Target, the bacterial ribonuclease VapC: MRFVLDAWAILALLQKEEPAASRVKELMEGAEEGKADLFISIINLGEVYYRIGKVKGEREAENTLDEIRRLPLNIVPAAEEAVFAAARFKMRYAISYADAFAAATAEDLNAVLVSGDPELKQLEDRIRIEKLRRE

Starting design, a 64-residue minibinder: NDYGGPSFPERLEKNEFYNLLRRFMARIRARKGPLTPRESFRYFIRFFDRFDPDLPDSAFDDDD

The site is a largely helical face of VapC, where nonpolar residues such as Leu13, Leu14, Met28 and Leu71 lie among charged ones such as Lys25, Lys56, Glu60 and Glu67. The binder meets it with three helices and their loops. All structures and changes in binding here come from computation, not measurement. Each mutant is built on the incumbent, the best design so far, and substitutions are carried forward only when it becomes the new incumbent.

Q: How does G4S+F51M fare?

A: It ranks far worse, with no reliable binding mode. Both are loop positions: Gly4 only grazes target Arg134, while Phe51 hydrogen-bonds through its backbone to target Lys16. Methionine could keep that bond, so the contacts do not explain the drop.

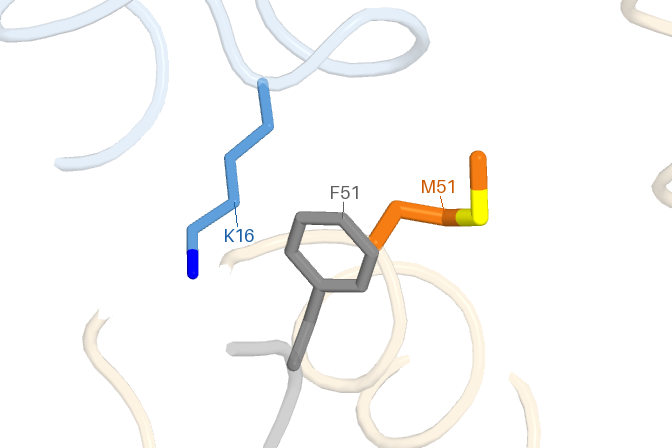
F51M overlaid on the earlier pose near target Lys16, with the old side chain gray, the new one orange and target residues blue. Dashes in these pictures mark polar contacts in a single prediction; only those that persist from model to model count as bonds in the text.

Q: What does Y3N+F8L+M25T do?

A: Predicted binding is essentially unchanged. Loop position 3 stays marginal, Leu8 in helix 1 meets target Leu11 and Arg51 where phenylalanine met Arg134, and Thr25 in helix 2 keeps methionine's contact with target Glu67. Binder Arg22 loses hydrogen bonds to target Asn63 and Thr64 at no evident net cost.

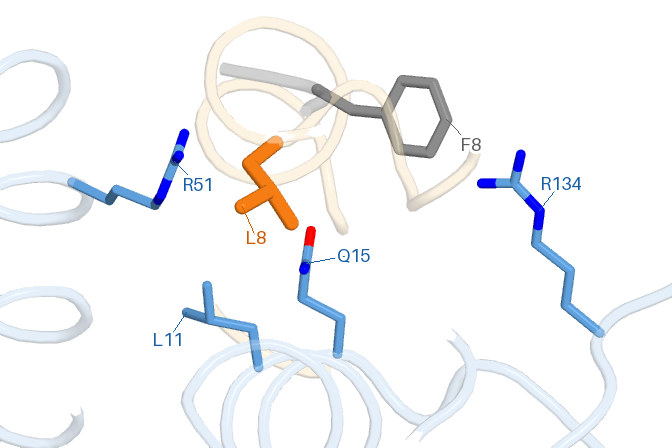
F8L with target Leu11, Gln15, Arg51 and Arg134.

Q: What is the effect of D49M?

A: The mutant underperforms badly in silico and cannot be placed with confidence. Asp49, in helix 3, forms a salt bridge with target Lys25 and lies near the like-charged Glu29. The lost charge or the longer, greasier side chain could be responsible.

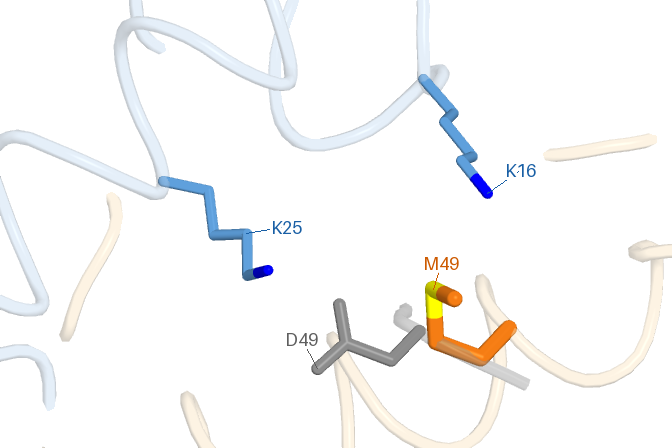
D49M on the earlier pose, near target Lys16 and Lys25.

Q: How does R11N+F44H compare?

A: It ranks far worse, and its placement is uncertain. Arg11, in helix 1, sits near the like-charged target Arg134; Phe44, in helix 3, rests on target Leu13. Polar histidine may suit that leucine poorly, though neither substitution is isolated.

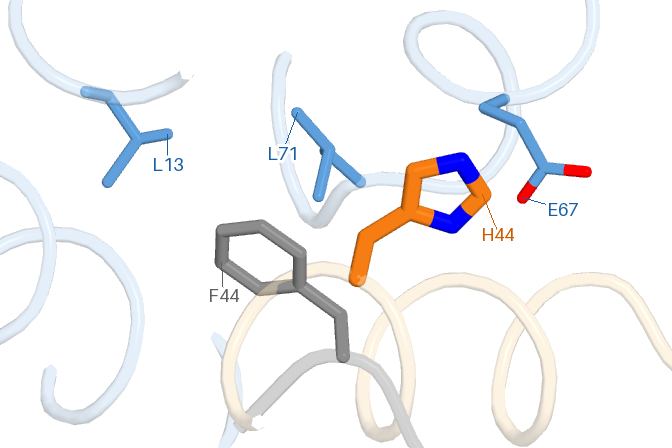
F44H on the earlier pose, with target Leu13, Glu67 and Leu71.

Q: What happens with R29K?

A: Predicted binding is sharply reduced, and no dependable complex emerges. Arg29, in helix 2, makes a salt bridge with target Glu67. Lysine keeps the charge, so arginine's reach and its forked hydrogen-bonding group probably matter.

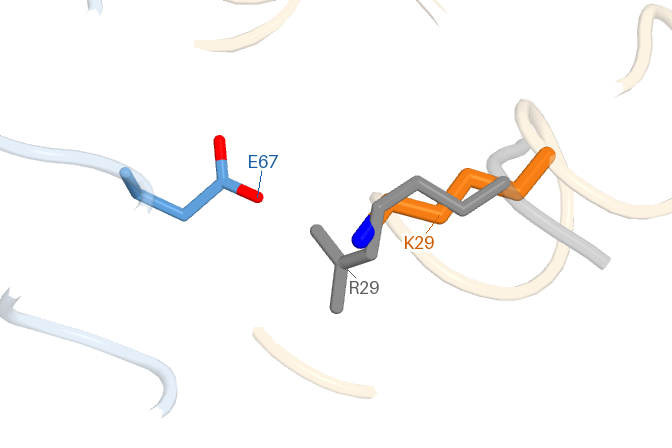
R29K on the earlier pose, beside target Glu67.

Q: Where does S40Y rank?

A: It is about level with the incumbent. Ser40, in helix 3, hydrogen-bonds to target Glu67 and touches Arg70. Tyrosine does both and also lies against target Glu67 and Leu71, so there appears to be room for a ring but no net reward.

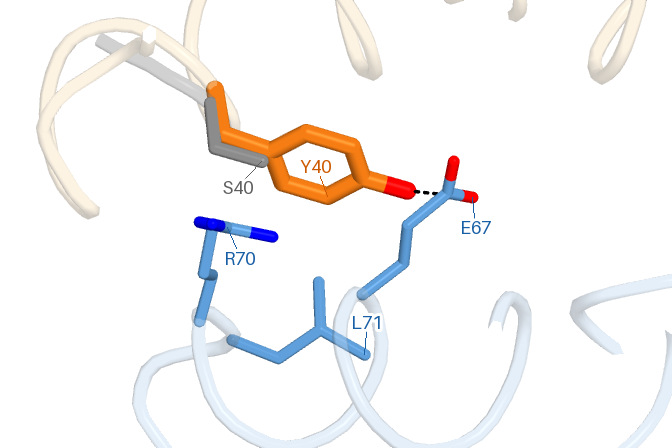
S40Y with target Glu67, Arg70 and Leu71.

Q: How does G4L+N15A+F44A perform?

A: It underperforms heavily in silico, without a credible binding mode. Alanine cannot make side-chain hydrogen bonds, and Asn15, in a loop, bonds to the backbone of target Gln15. The ring covering target Leu13 also goes, and the Gly4 loop gains bulk. Any of these could contribute.

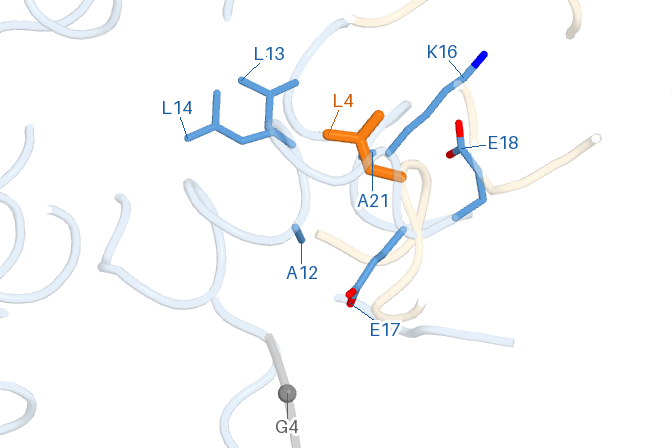
G4L on the earlier pose, near target Ala12, Lys16, Glu17 and Glu18.

Q: What follows from L12P?

A: The mutant ranks far worse. Leu12, in helix 1, nestles against target Gln15, Ile52 and Val55 and makes a backbone hydrogen bond to Gln15. Proline only touches Gln15, and the binder shifts. Its short ring probably fills the nonpolar patch poorly and may distort the helix.

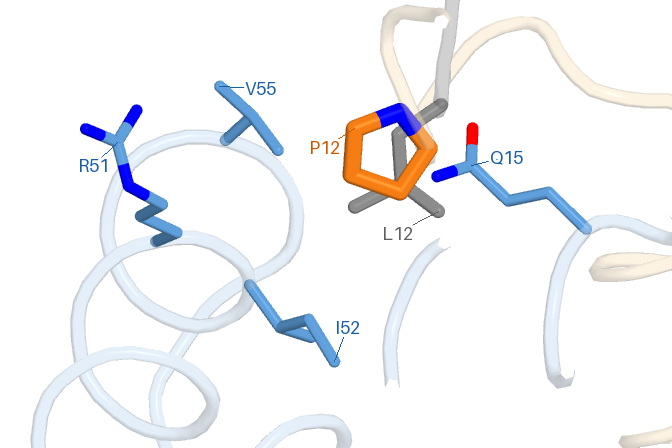
L12P with target Gln15, Arg51, Ile52 and Val55.

Q: What does G5A+L20A do?

A: Predicted binding is improved, making this the incumbent. Loop position 5 only brushes target Arg134 before and after, and position 20, in helix 2, has no lasting target contact. Binder Arg11 no longer sits near target Arg134, which may ease repulsion, but the contacts otherwise explain little.

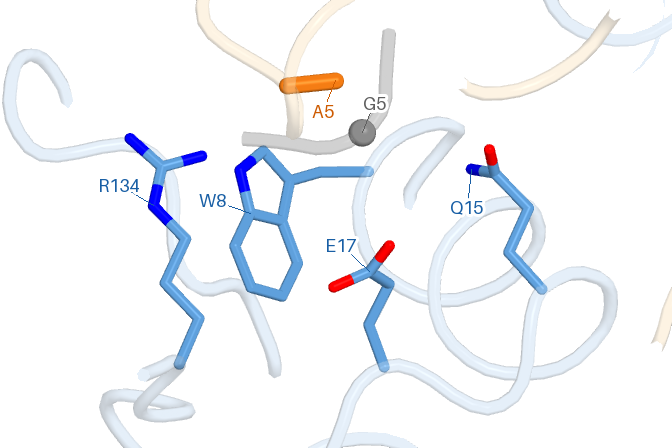
G5A with target Trp8, Gln15, Glu17 and Arg134.

Q: How does F48D fare?

A: It ranks far worse. Phe48, in helix 3, lies among target Leu13, Lys16, Ala21, Ser22 and Lys25, with a backbone hydrogen bond to Lys16. Aspartate forms salt bridges with both lysines but loses that bond and most of the packing, suggesting that filling this hollow matters more than pairing its charges.

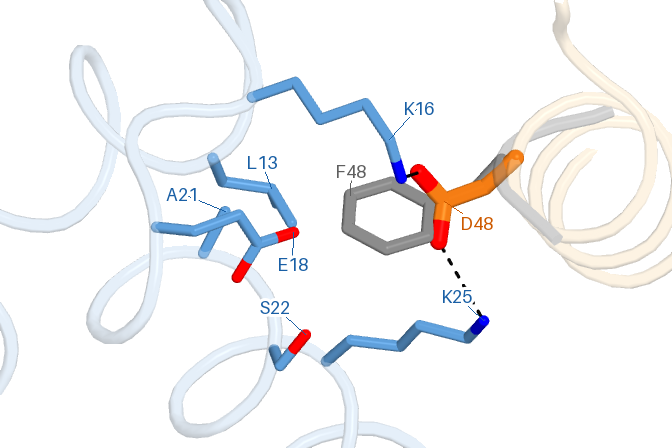
F48D with target Leu13, Lys16, Ala21, Ser22 and Lys25.

Q: What is the effect of Y18D?

A: Predicted binding is greatly reduced, with no trustworthy placement. Tyr18, in helix 2, lies against target Leu14, Lys56 and Glu60 and hydrogen-bonds to Glu60 and Thr64. Aspartate is probably too short for either job and may repel Glu60.

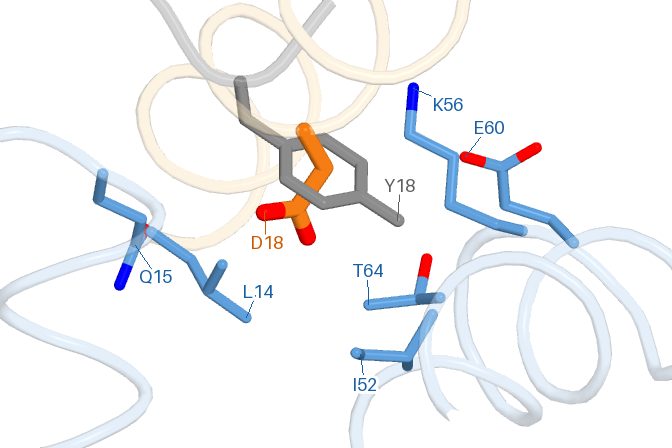
Y18D on the earlier pose, with target Leu14, Lys56, Glu60 and Thr64.

Q: How does F41D+D49T compare?

A: It underperforms severely in silico, leaving the binding mode unresolved. Phe41, in helix 3, spans target Met28, Glu29, Glu32, Leu71 and Pro72, so aspartate would put a negative charge among nonpolar and acidic neighbors. Thr49 also cannot form the salt bridge to target Lys25, so the cause is not isolated.

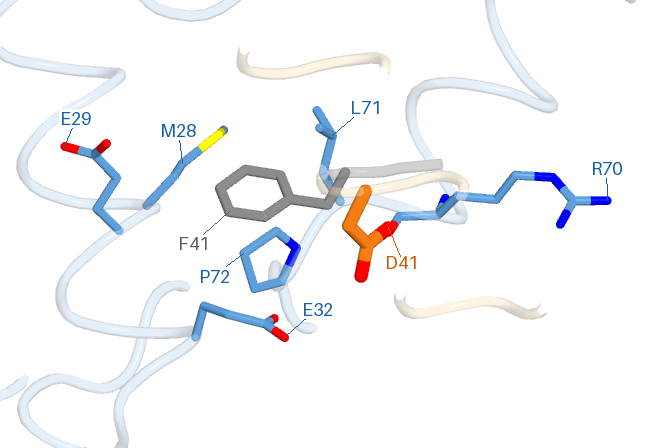
F41D on the earlier pose, with target Met28, Glu29, Glu32, Leu71 and Pro72.

Q: Where does N1I+F17K rank?

A: It ranks far worse, with no convincing complex. Terminal Asn1 has no consistent contact, whereas Phe17, in helix 2, covers target Leu14, Gln15 and Lys16. Trading that ring for a positive charge beside Lys16 is the likelier cause, though it is not tested alone.

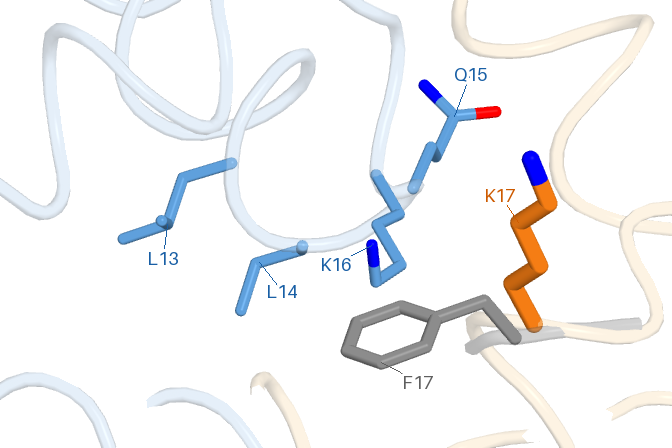
F17K with target Leu13, Leu14, Gln15 and Lys16.

Q: What happens with F8W+F44D?

A: Predicted binding is much reduced, and the binder's position is uncertain. Phe8 now rests on target Leu11 and Arg51, where tryptophan may be too bulky, and Asp44 would bring a charge against target Leu13. Either could be costly.

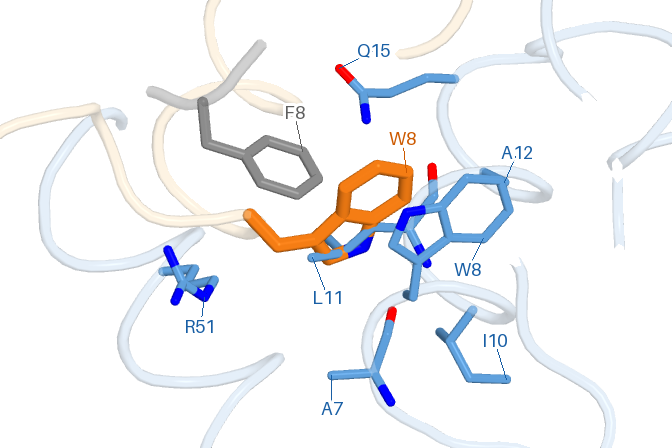
F8W on the earlier pose, with target Trp8, Leu11, Gln15 and Arg51.

Q: How does E16P+R22M+M25F perform?

A: It outperforms the incumbent in silico and replaces it. All three lie in helix 2. Met22 gives up arginine's salt bridge to target Glu60 and hydrogen bond to Thr64, instead lying along Glu60, Asn63, Thr64 and Glu67. Phe25 keeps the contact with target Glu67. Position 16 stays off the target, but proline often suits a helix's start. Better packing or a steadier helix may help; no single substitution can be credited.

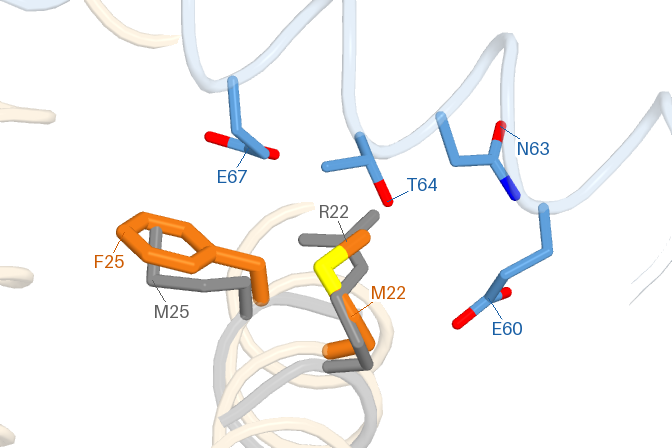
R22M and M25F with target Glu60, Asn63, Thr64 and Glu67.

Q: What does D49S do?

A: The ranking hardly moves. Serine loses the salt bridge and only skims target Lys25, so the bridge seems dispensable in this incumbent. The earlier drop with methionine may therefore reflect bulk or hydrophobicity, although the background differs.

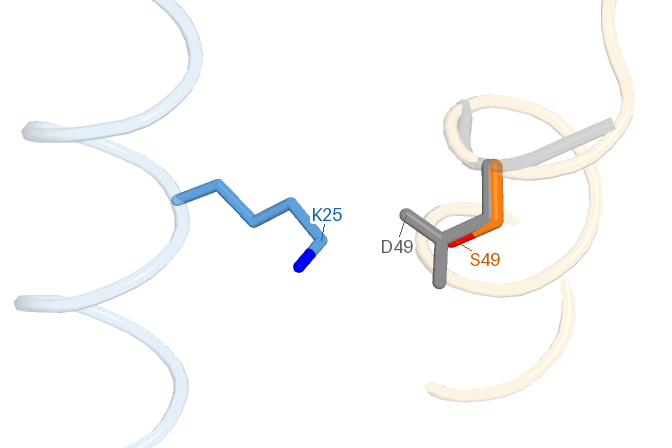
D49S beside target Lys25.

Q: What follows from E13R?

A: The mutant ranks better and becomes the incumbent. Glu13, in helix 1, touches target Val55 and Lys56, with a backbone hydrogen bond to Lys56; arginine keeps only Val55. Meanwhile binder Tyr3 settles against target Leu11 and gains hydrogen bonds to Ala12 and Arg51, as binder Phe8 leaves target Trp8 and Leu11. The benefit may thus be indirect, through rearrangement of the N-terminal segment.

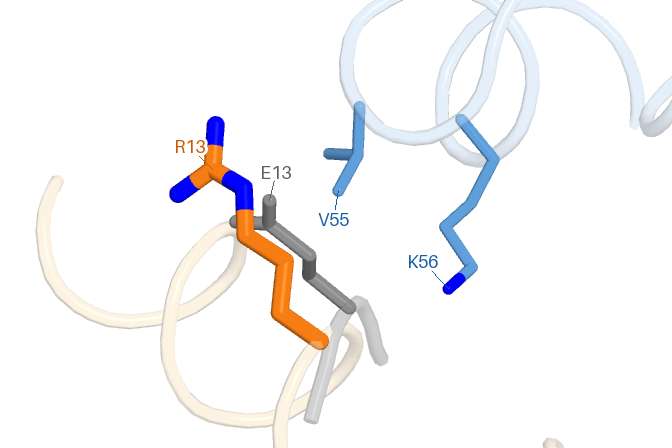
E13R with target Val55 and Lys56.

Q: How does D2N+F44Y fare?

A: Predicted binding is reduced. Asn2, in the opening loop, loses aspartate's salt bridge to target Arg134. Tyr44 stays on target Leu13 and hydrogen-bonds to its backbone, but loses phenylalanine's contact with Leu71. Binder Tyr3 also leaves target Trp8, Leu11 and Ala12. These losses seem to outweigh the gains, though their shares are unknown.

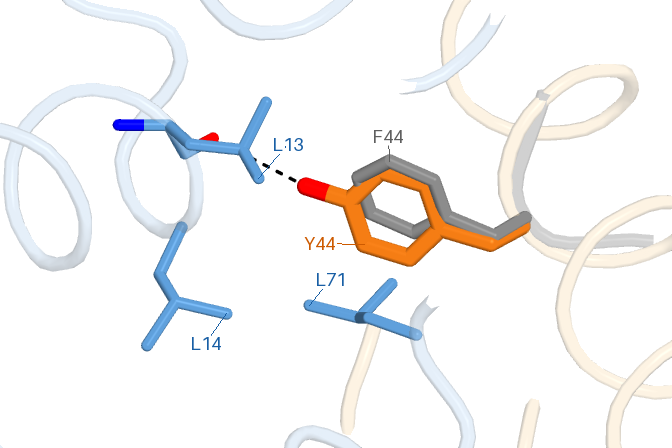
F44Y with target Leu13, Leu14 and Leu71.

Q: How does L12Y+R13Y+I45V compare?

A: It ranks far worse. Tyr12 gains target Leu11 and keeps Gln15 and Ile52, but loses Val55 and Lys56. Tyr13 stays on target Val55 and adds a backbone hydrogen bond to Lys56. In helix 3, Val45 only grazes target Lys25, against which isoleucine sits firmly. Binder Tyr3 loses contacts too, so several disruptions may add up.

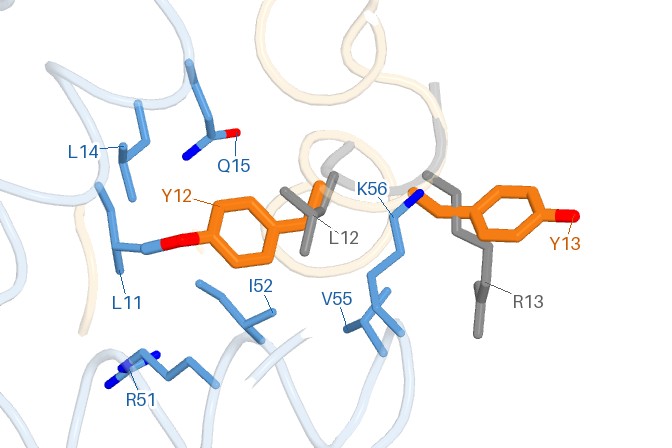
L12Y and R13Y with target Leu11, Gln15, Ile52, Val55 and Lys56.

The best design carries G5A+E13R+E16P+L20A+R22M+M25F. It ranks far better than the start and has a confidently predicted interface.

Final design: NDYGAPSFPERLRKNPFYNALMRFFARIRARKGPLTPRESFRYFIRFFDRFDPDLPDSAFDDDD

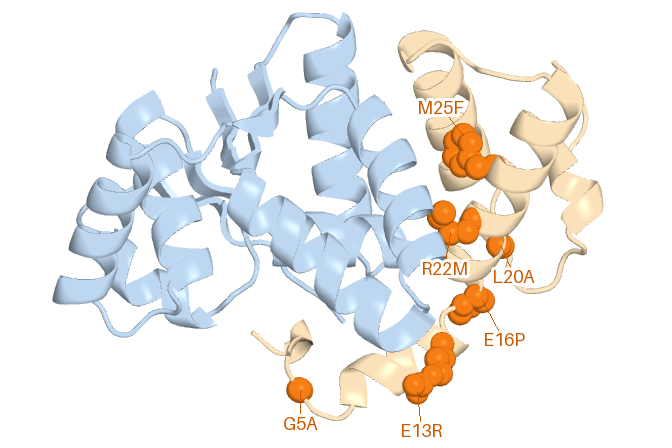
The final complex, with the target pale blue, the binder pale orange and side chains that differ from the start as orange spheres.

Against VapC, the predictions favor well-fitted nonpolar side chains with a few precise polar contacts. Single substitutions give the clearest support to binder Phe48 in the hollow by target Leu13 and Ala21, Tyr18 reaching target Glu60 and Thr64, Leu12 on target Ile52 and Val55, and Arg29 paired with target Glu67. Arginine is also preferred to glutamate at binder position 13.

Combined substitutions suggest, less firmly, keeping phenylalanine at binder positions 17, 41 and 44, Asp2 opposite target Arg134, and the packing of Met22 and Phe25 along the target's Asn63 to Glu67 stretch. Binder position 40 tolerates serine or tyrosine, and position 49 a small polar residue. The predictions disfavor aspartate in place of interface rings, proline at 12, lysine at 29 and methionine at 49, and they do not reward new salt bridges that come at the expense of packing.